An arginine in a loop, just after a cysteine and a valine, is the most distinctive residue of this site on the target, a DUF3168 domain-containing protein from Pseudomonadota. The binder is an antibody Fv. Every complex here is modelled and every outcome is predicted from those models, so nothing is measured.

Target: MSFESDLSTLLKTICVRTFPDVAPSGTAAPFIAWQGLGGVTLRALDNTPADKRNTYMQVAVYSLTRAESLTKIRAAEDAICASAAWIARPMGEPITTYEDDTKLYGAIQRFSIWAAR

Starting Fv: VH: QVQLQQSGPRLVRPSQTLSLTCAISGDSVSNEYAAWSWIRQSPSRGLEWLGRTYYINKWENDYAVSVKSRITVNPDTSRNQFTLQLNSVTPEDTALYYCARIPMDSPPYEEDPTDYWGQGTLVTVSS VL: QSALTQPASVSGSPGQSITISCTGTSSDVVYLIKVNWYQQHPDKAPKVLLYEVSKRASGVSSRFSGSKSGNTASLTISGLQAEDQADYHCSSLVNPSTWVFGGGTKLTVL

Here is the predicted structure of the unmutated complex.
Amino acid sequence: MSFESDLSTLLKTICVRTFPDVAPSGTAAPFIAWQGLGGVTLRALDNTPADKRNTYMQVAVYSLTRAESLTKIRAAEDAICASAAWIARPMGEPITTYEDDTKLYGAIQRFSIWAAR
Amino acid sequence: QVQLQQSGPRLVRPSQTLSLTCAISGDSVSNEYAAWSWIRQSPSRGLEWLGRTYYINKWENDYAVSVKSRITVNPDTSRNQFTLQLNSVTPEDTALYYCARIPMDSPPYEEDPTDYWGQGTLVTVSS
Amino acid sequence: QSALTQPASVSGSPGQSITISCTGTSSDVVYLIKVNWYQQHPDKAPKVLLYEVSKRASGVSSRFSGSKSGNTASLTISGLQAEDQADYHCSSLVNPSTWVFGGGTKLTVL
């Protein structure tokens, strides 16, 4: 299983509507979108790849209520950090948003994740 | 207001296929906030979740590992129902079978967030 | 052999509060996020009391409350009444594709 597949599977235990990058148009709330934001690239001194890859991962929960978006993003943090599939650290507390076009509350959090190449 | 009405045979012979139907009133089988599930209950195993079907942009199915090779759950949008097929049954499949609507996620404030369960069908697998 | 462990039985007197626990047994199970609680009287289908750990289903008395701490969810019934005598089941996801039920708890009102 790829790192992305494992992350998607884990996030689906929190919200079944979990999608890479952006949810399809018309997706009912609540939903989660996750996306990679780059990461630190490591190579050995001989320029061969390291055995692990770092990815900065953004996880965004959108919901009809602020309370639900926060509850779900905090559950996502707990699940991501407890997983044995990788080493993960939050890069800060969630950022809250309100999307005027869709009338959805968002909770967005970023993670530094080290997983096998 | 949501009601689930079960139908199907009560006696099935070993090695045959158990087939049950759950008719839905007061909701649509295509409701994106609901999973349409089958659960069975026996004295020896208690409540045992078997599988579900649900619609999120497409139809999805999830099955319990213990029955995954033998089970099919299908929606029927034209009749607003869903079905259970369990192949190659043995006496260990004797149980009280329930269909249920179980929410996938918290529904909008205006919708009922609760489960709805059918009345149950006792299925005996015997020669 | 359920992934969710409940005590086999609990008892209490009318007016008391009782608590029924539901504990995940897998070292990777930290996701008691969608814990449901069901009440089942003899010869009847289970009826949902709580969903998503602590949210009460429509028409359920505020005497029923739910909580979670670590890998354990709890159902608390305050002001115990004779009609609360029933079997109580918890359920939760163990992965995105599998729900499981706990073994059930028989509540006796003395």
């Amino acid at each position: 299983m790829s790192f992305e597949s494992d992350l998607s599977t884990l996030l689906k235990t929190i919200c079944v509507r979990t999608f890479p990058d952006v949810a399809p148009s018309g997706t009912a709330a609540p939903f989660i979108a996750w996306q990679g934001l780059g990461g630190v690239t490591l190579r050995a001194l001989d320029n061969t790849p390291a055995d692990k890859r770092n990815t900065y991962m953004q996880v965004a929960v959108y919901s009809l209520t602020r309370a639900e978006s926060l509850t779900k993003i905090r559950a996502a943090e707990d699940a991501i950090c407890a997983s044995a599939a990788w080493i993960a650290r939050p890069m800060g507390e969630p950022i809250t948003t309100y999307e005027d076009d869709t009338k959805l509350y968002g909770a967005i959090q970023r993670f530094s994740i080290w997983a096998a190449r | 207001q949501v009601q689930l009405q079960q139908s199907g045979p009560r006696l099935v012979r070993p090695s045959q296929t158990l087939s049950l139907t759950c008719a839905i009133s007061g909701d649509s089988v295509s409701n994106e906030y609901a999973a349409w599930s089958w659960i069975r209950q026996s004295p020896s195993r208690g409540l045992e979740w078997l599988g579900r079907t649900y619609y999120i942009n497409k139809w999805e199915n999830d099955y319990a590992v213990s029955v995954k090779s033998r089970i099919t759950v299908n929606p029927d949008t034209s009749r607003n129902q869903f079905t259970l097929q369990l192949n190659s049954v043995t006496p260990e499949d004797t149980a009280l079978y329930y269909c249920a609507r179980i929410p996938m996620d918290s529904p909008p404030y205006e919708e009922d967030p609760t489960d709805y369960w059918g009345q149950g069908t006792l299925v005996t697998v015997s020669s | 052999q359920s992934a969710l462990t409940q005590p086999a039985s609990v008892s209490g007197s009318p007016g008391q509060s009782i608590t029924i626990s539901c504990t995940g047994t897998s070292s990777d199970v930290v996701y008691l996020i969608k814990v449901n609680w069901y009440q089942q009287h003899p010869d009847k289908a289970p009826k949902v009391l709580l969903y998503e750990v602590s949210k009460r289903a429509s028409g359920v008395s505020s005497r029923f409350s739910g909580s979670k701490s670590g890998n354990t969810a709890s159902l608390t019934i305050s002001g115990l009444q004779a009609e609360d005598q029933a079997d109580y089941h918890c359920s939760s996801l163990v992965n995105p594709s599998t729900w499981v039920f706990g073994g059930g708890t028989k509540l006796t009102v003395l």

Numbering runs sequentially along each chain, without an antibody scheme. Each step is compared with the baseline, meaning the best design so far.

## Step 1: light-chain K34G

Light-chain K34G, in CDR-L1, makes the Fv less likely to bind, by the model. Glycine removes a long, charged side chain, but neither version docks reliably enough to say which contacts change.

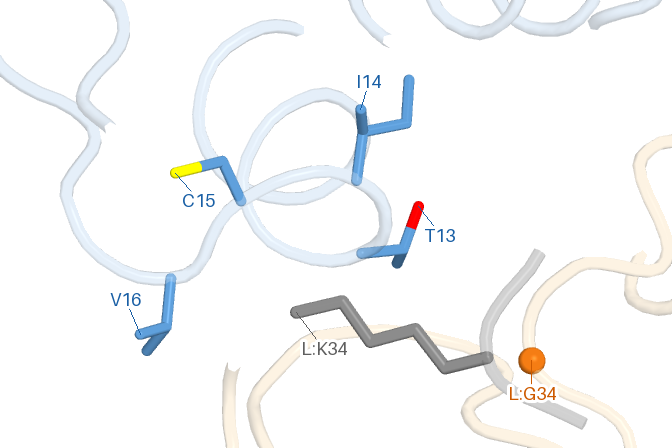
Light-chain K34G, with the old side chain in gray, the new residue in orange and target Thr13 through Val16 in blue. Here and below, any dashes link polar atoms that lie close in one sampled model; a bond that most other predictions lack is treated as absent in the text.

## Step 2: heavy-chain Y33G

Heavy-chain Y33G also lowers the predicted chance of binding. CDR-H1 loses an aromatic ring and gains flexibility, though with both poses uncertain the cause stays open.

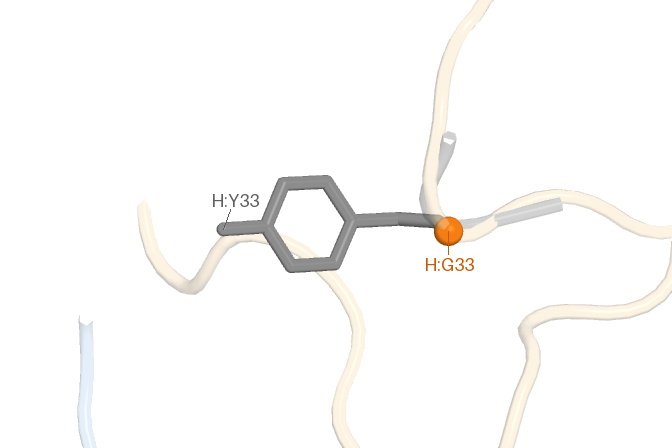
Heavy-chain Y33G, with the old binder laid onto the new pose and no target residue close enough to draw.

## Step 3: heavy-chain I56L, light-chain Y31E and N95Y

With heavy-chain I56L plus light-chain Y31E and N95Y, the model finds binding less likely. The swaps reshape a hydrophobic residue in CDR-H2, put an acid in CDR-L1 and add a ring to CDR-L3. No trustworthy pose emerges, and their effects can't be separated.

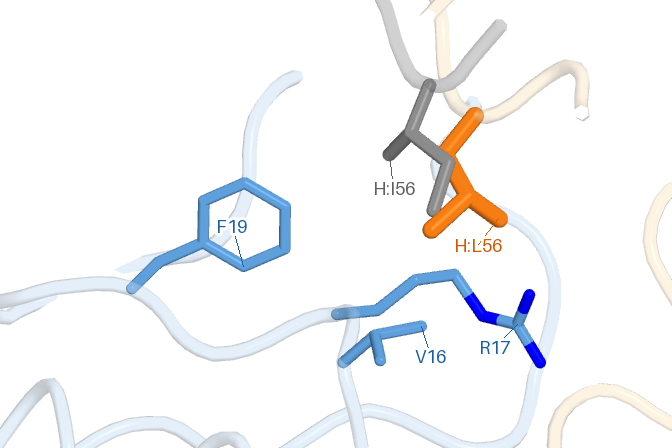
Heavy-chain I56L beside target Val16, Arg17 and Phe19.

## Step 4: heavy-chain E32D

Heavy-chain E32D gives a design modelled as less likely to bind, so the starting Fv remains the baseline. Aspartate keeps the negative charge in CDR-H1 on a shorter side chain, and the docking is still too uncertain to interpret.

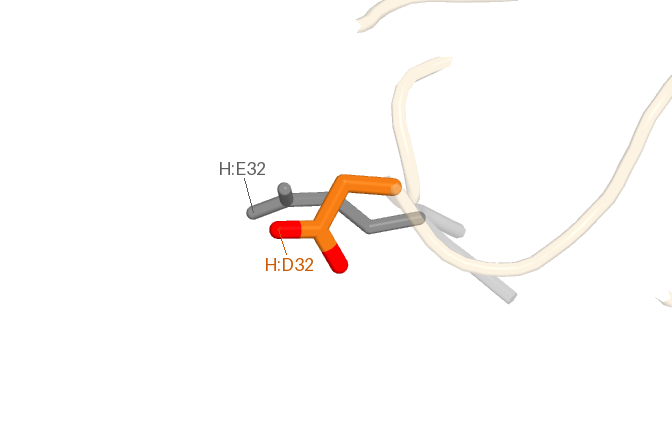
Heavy-chain E32D, with the old binder overlaid on the new pose and no target residue within drawing range.

## Step 5: heavy-chain E32T, light-chain Y31F and L93I

Combining heavy-chain E32T with light-chain Y31F and L93I makes binding far more likely, by the model, and all three enter the baseline.

The Fv now has a well-defined pose. Heavy-chain Thr32 hydrogen-bonds through its backbone to target Arg17. Light-chain Phe31 rests against target Ala82, and light-chain Ile93, in CDR-L3, against target Thr13. Shedding a charge and a hydroxyl while moving a side-chain branch may improve the fit, but the credit belongs to the set.

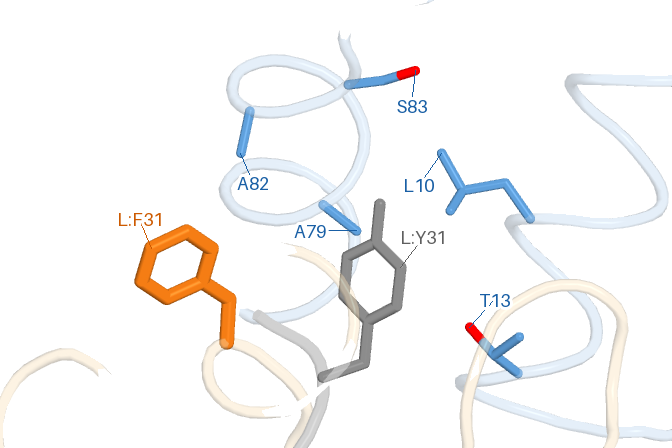
Light-chain Y31F with target Leu10, Thr13, Ala79 and Ala82.

## Step 6: light-chain N95V

The model rates light-chain N95V as less likely to bind, and Asn95 stays. In CDR-L3, asparagine lies against target Leu10, whereas valine meets Thr13 on the same helix. That shift doesn't clearly explain the loss, but added hydrophobicity alone evidently isn't enough here.

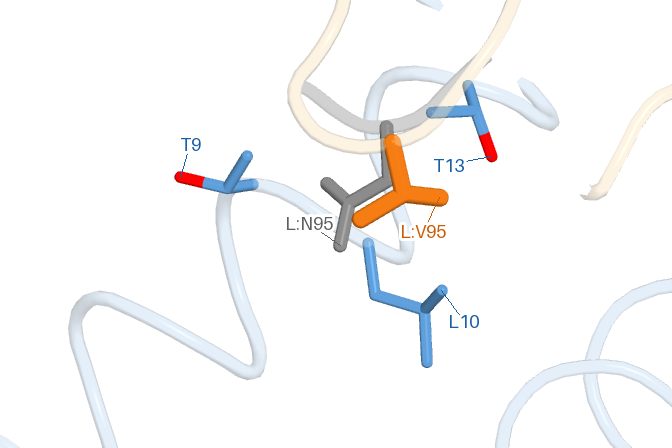
Light-chain N95V near target Thr9, Leu10 and Thr13.

## Step 7: heavy-chain Y33Q and P108K, light-chain I93H

Heavy-chain Y33Q and P108K, together with light-chain I93H, leave the Fv far less likely to bind in the model, and none is kept.

In the baseline, heavy-chain Tyr33 covers target Arg17 and Ala28, heavy-chain Pro108 in CDR-H3 touches target Leu64, and light-chain Ile93 meets target Thr13. The variant has no dependable pose. Making three packing residues more polar at once probably costs too much surface fit.

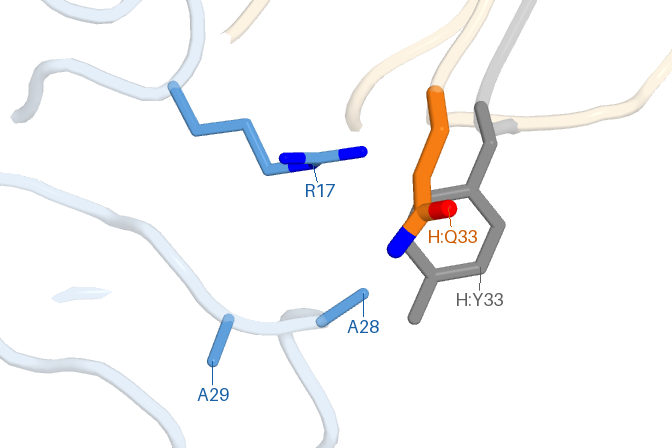
Heavy-chain Y33Q with target Arg17, Ala28 and Ala29.

## Step 8: heavy-chain P108E

Heavy-chain P108E raises the modelled likelihood of binding and joins the baseline. Proline's contact with target Leu64 goes, and glutamate only grazes target Thr65 and Glu68.

The more telling change is at heavy-chain Asp105. It gives up a salt bridge to target Arg17 and contact with Pro30. In return it settles against target Cys15, hydrogen-bonds to the Val16 backbone and bonds to Arg17 through its own backbone. Removing the rigid proline may let CDR-H3 follow this target loop more closely.

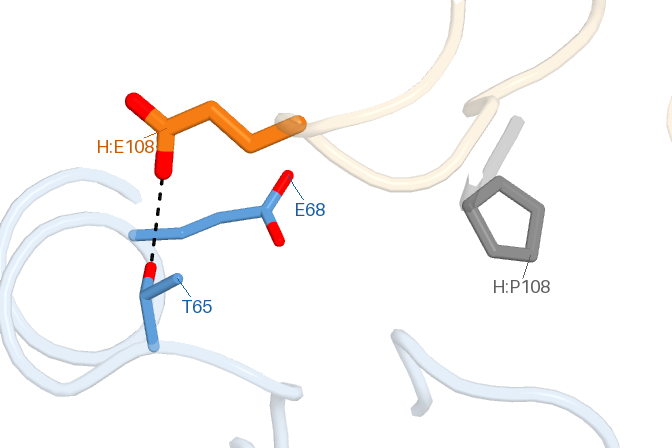
Heavy-chain P108E near target Thr65 and Glu68, with the old binder laid onto the new pose.

## Step 9: light-chain I93N

After light-chain I93N, binding is predicted to be less likely, so Ile93 stays. Isoleucine sits against target Thr13, while asparagine finds no lasting partner. Light-chain Phe31 and Asn95 also lose target Ala82 and Leu10, respectively, although new contacts form elsewhere. A nonpolar side chain probably suits the threonine's methyl group better than an amide does.

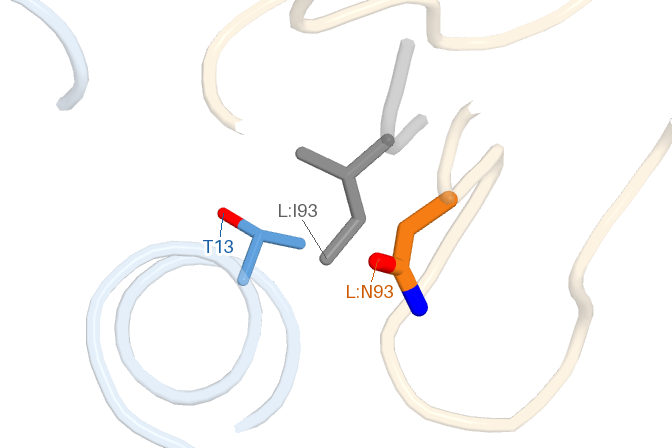
Light-chain I93N beside target Thr13.

## Step 10: heavy-chain D105E

Heavy-chain D105E is far less likely to bind, by the model, and is dropped. Glutamate still contacts target Cys15, keeps the backbone bond to Arg17 and reaches Pro30, but it loses aspartate's hydrogen bond to the Val16 backbone.

Bonds from heavy-chain Tyr33 to the target's Ala29 backbone and from light-chain Lys34 to its Thr13 backbone disappear too. The charge is unchanged, so length is the likely problem: an extra methylene may push the neighbouring loops out of position.

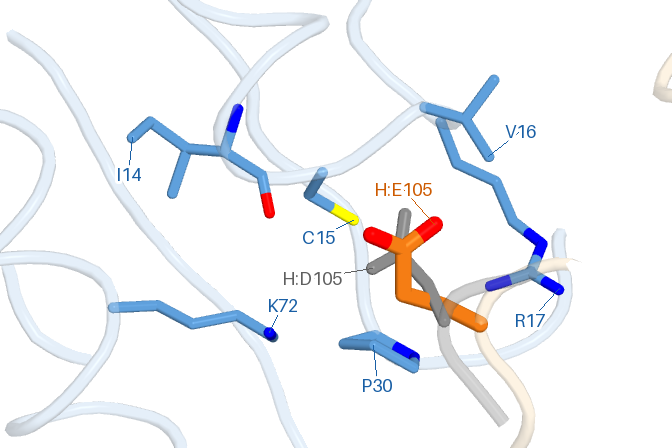
Heavy-chain D105E with target Cys15, Val16, Arg17 and Pro30.

## Step 11: light-chain P96G

With light-chain P96G the model judges binding more likely, and the swap carries forward. Proline presses on target Thr9, while glycine merely brushes Thr9, Lys12 and Thr13.

Elsewhere, light-chain Ile33 gains contact with target Thr13 and heavy-chain Met104 gains a backbone hydrogen bond to target Arg17, while light-chain contacts with target Ala79 and Leu10 go. A smaller, more flexible residue in CDR-L3 plausibly lets the other loops seat better.

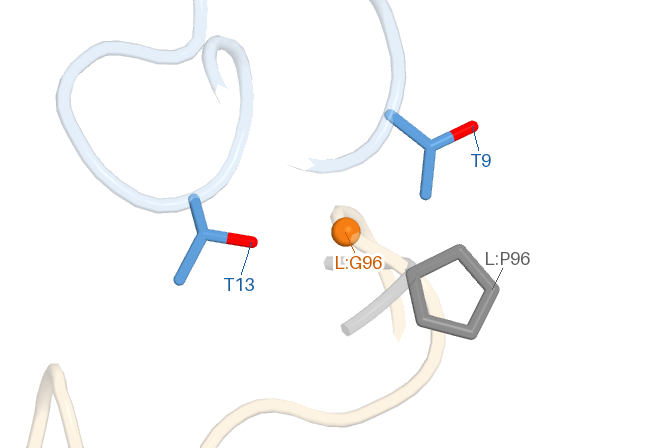
Light-chain P96G near target Thr9 and Thr13.

## Step 12: heavy-chain Y33F

Heavy-chain Y33F sharply cuts the predicted likelihood of binding, so Tyr33 stays. Phenylalanine still lies against target Arg17 and Ala28, but without the hydroxyl it cannot hydrogen-bond to the Ala29 backbone.

Heavy-chain Met104 and Asp105 also lose their backbone bonds to target Arg17, which bonds to heavy-chain Thr32 instead. The hydroxyl appears to help align the wider interface.

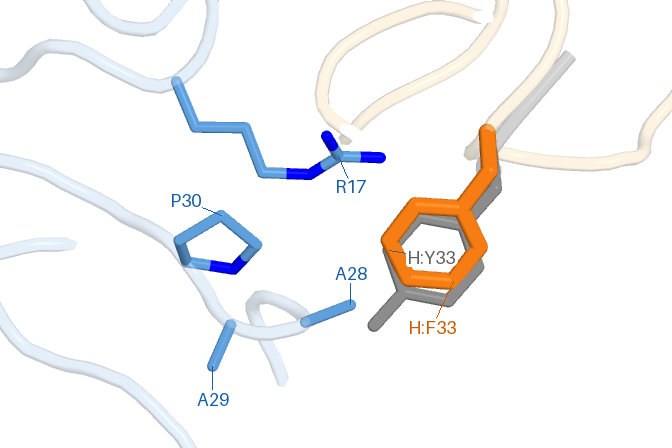
Heavy-chain Y33F with target Arg17, Ala28, Ala29 and Pro30.

## Step 13: heavy-chain R52K

Heavy-chain R52K leaves binding about as likely as before in the model, and the baseline keeps Arg52. This CDR-H2 arginine only skims target Val16, and lysine makes no consistent contact, which fits a peripheral position.

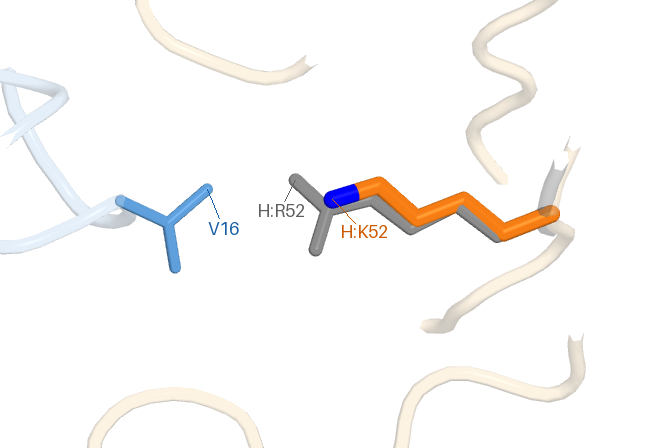
Heavy-chain R52K near target Val16.

## Step 14: heavy-chain M104L and Y109V, light-chain F31Y

Heavy-chain M104L and Y109V with light-chain F31Y make the Fv more likely to bind, by the model, and become the baseline.

Like methionine, heavy-chain Leu104 contacts target Val16 and bonds through its backbone to Arg17. Heavy-chain Val109 scarcely reaches target Leu64 and Thr65, which tyrosine lies against. Light-chain position 31 returns to its starting tyrosine and leaves target Ala82. Leucine's lower flexibility could help, but the contacts don't explain the gain and no swap is isolated.

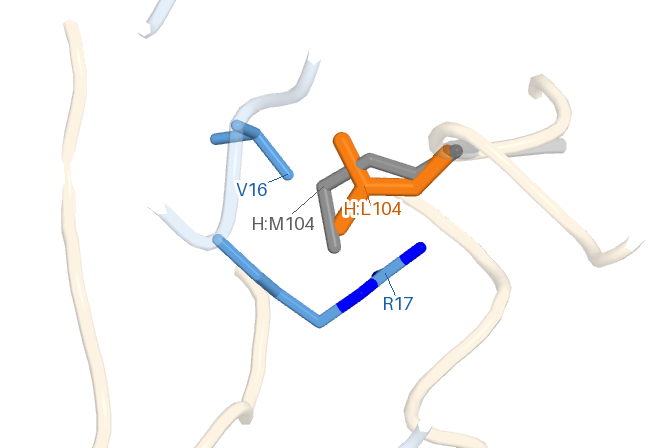
Heavy-chain M104L beside target Val16 and Arg17.

## Step 15: heavy-chain E110Y, light-chain K34Y and N95L

For heavy-chain E110Y with light-chain K34Y and N95L, the computed chance of binding falls, and the baseline holds.

Light-chain Tyr34 preserves lysine's contacts with target Ile14, but trades the Thr13 backbone bond for a bond to Lys72. Light-chain Leu95 packs more fully, against target Thr9 and Leu10, while heavy-chain position 110 loses its faint contact with target Leu64. Heavy-chain Leu104 and Asp105 lose their backbone bonds to target Arg17. That may outweigh the gains, including a restored Asp105 salt bridge, though no single swap can be blamed.

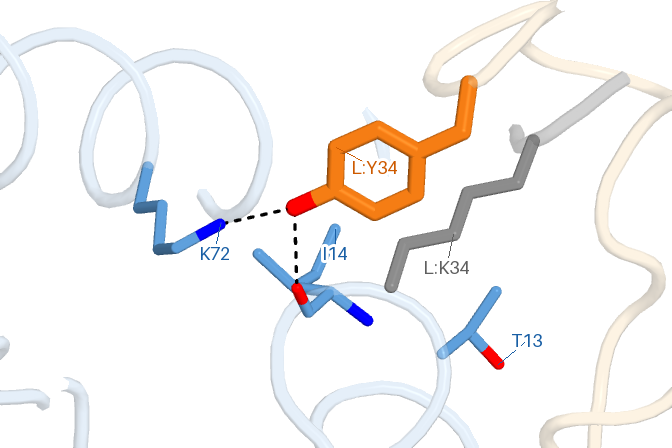
Light-chain K34Y with target Thr13, Ile14 and Lys72.

## Step 16: heavy-chain T32I, N57D and S106H

Heavy-chain T32I, N57D and S106H together come out far less likely to bind in the model and are not kept.

In CDR-H2, Asp57 still touches target Pro24 but loses asparagine's hydrogen bond to Thr27, perhaps because a carboxylate cannot donate one. Heavy-chain Ile32 and His106 lose the glancing contacts of their smaller predecessors. Heavy-chain Tyr33 also parts from target Arg17 and the Ala29 backbone, which may account for much of the drop, whichever swap causes it.

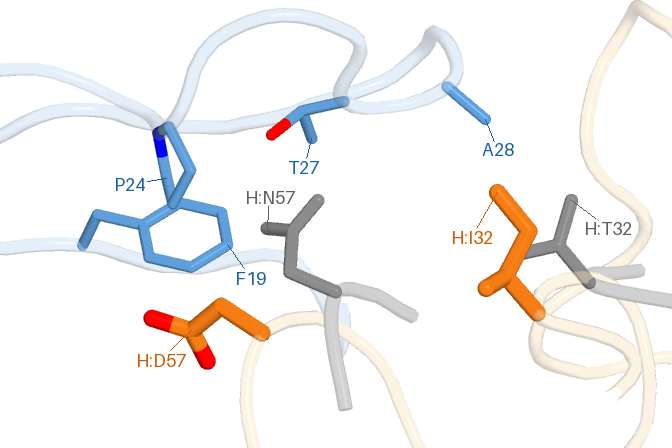
Heavy-chain N57D and T32I with target Phe19, Pro24, Thr27 and Ala28.

## The resulting design

The best design overall comes from step 14. It has a confidently modelled interface and is predicted to be far more likely to bind than the start. It carries heavy-chain E32T, M104L, P108E and Y109V, plus light-chain L93I and P96G.

Final Fv: VH: QVQLQQSGPRLVRPSQTLSLTCAISGDSVSNTYAAWSWIRQSPSRGLEWLGRTYYINKWENDYAVSVKSRITVNPDTSRNQFTLQLNSVTPEDTALYYCARIPLDSPEVEEDPTDYWGQGTLVTVSS VL: QSALTQPASVSGSPGQSITISCTGTSSDVVYLIKVNWYQQHPDKAPKVLLYEVSKRASGVSSRFSGSKSGNTASLTISGLQAEDQADYHCSSIVNGSTWVFGGGTKLTVL

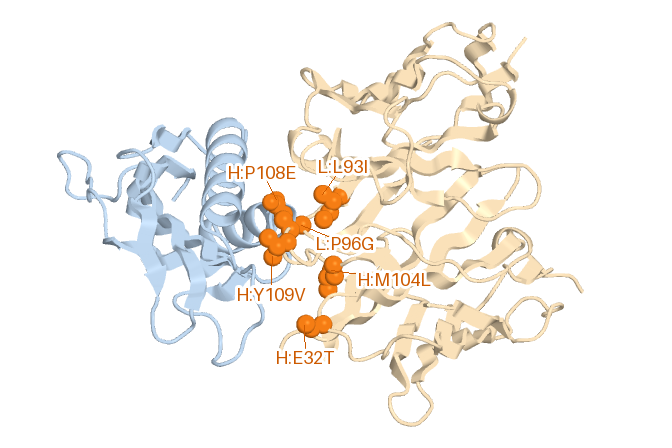
The whole final complex, with the target pale blue, the binder pale orange and side chains that differ from the start as orange spheres.

## What this target wants

The predictions favor a binder that grips the target's Thr13 to Arg17 stretch and hydrogen-bonds to exposed backbone. The clearest preferences are heavy-chain Tyr33, with its ring on target Arg17 and its hydroxyl at Ala29, and heavy-chain Asp105, a short acid bonding to the target's Val16 backbone. Nonpolar light-chain Ile93 suits target Thr13, and the long donor side chain of light-chain Lys34 reaches the target backbone at Thr13 and Ile14.

Other positions are supported mainly by the modelled structure. Heavy-chain Tyr54, Ile56 and Leu104 surround target Val16 with hydrophobic surface, heavy-chain Asn57 bonds to target Thr27, and heavy-chain Pro107 fits against target Pro30 and Leu64. The model prefers glycine to proline at light-chain 96 and glutamate to proline at heavy-chain 108. The latter ends up with a backbone bond to target Glu68, despite their like charges.

The predictions argue against lengthening heavy-chain Asp105, removing the hydroxyl of heavy-chain Tyr33, making light-chain Ile93 polar, or adding bulk that disturbs the backbone bonds around target Arg17.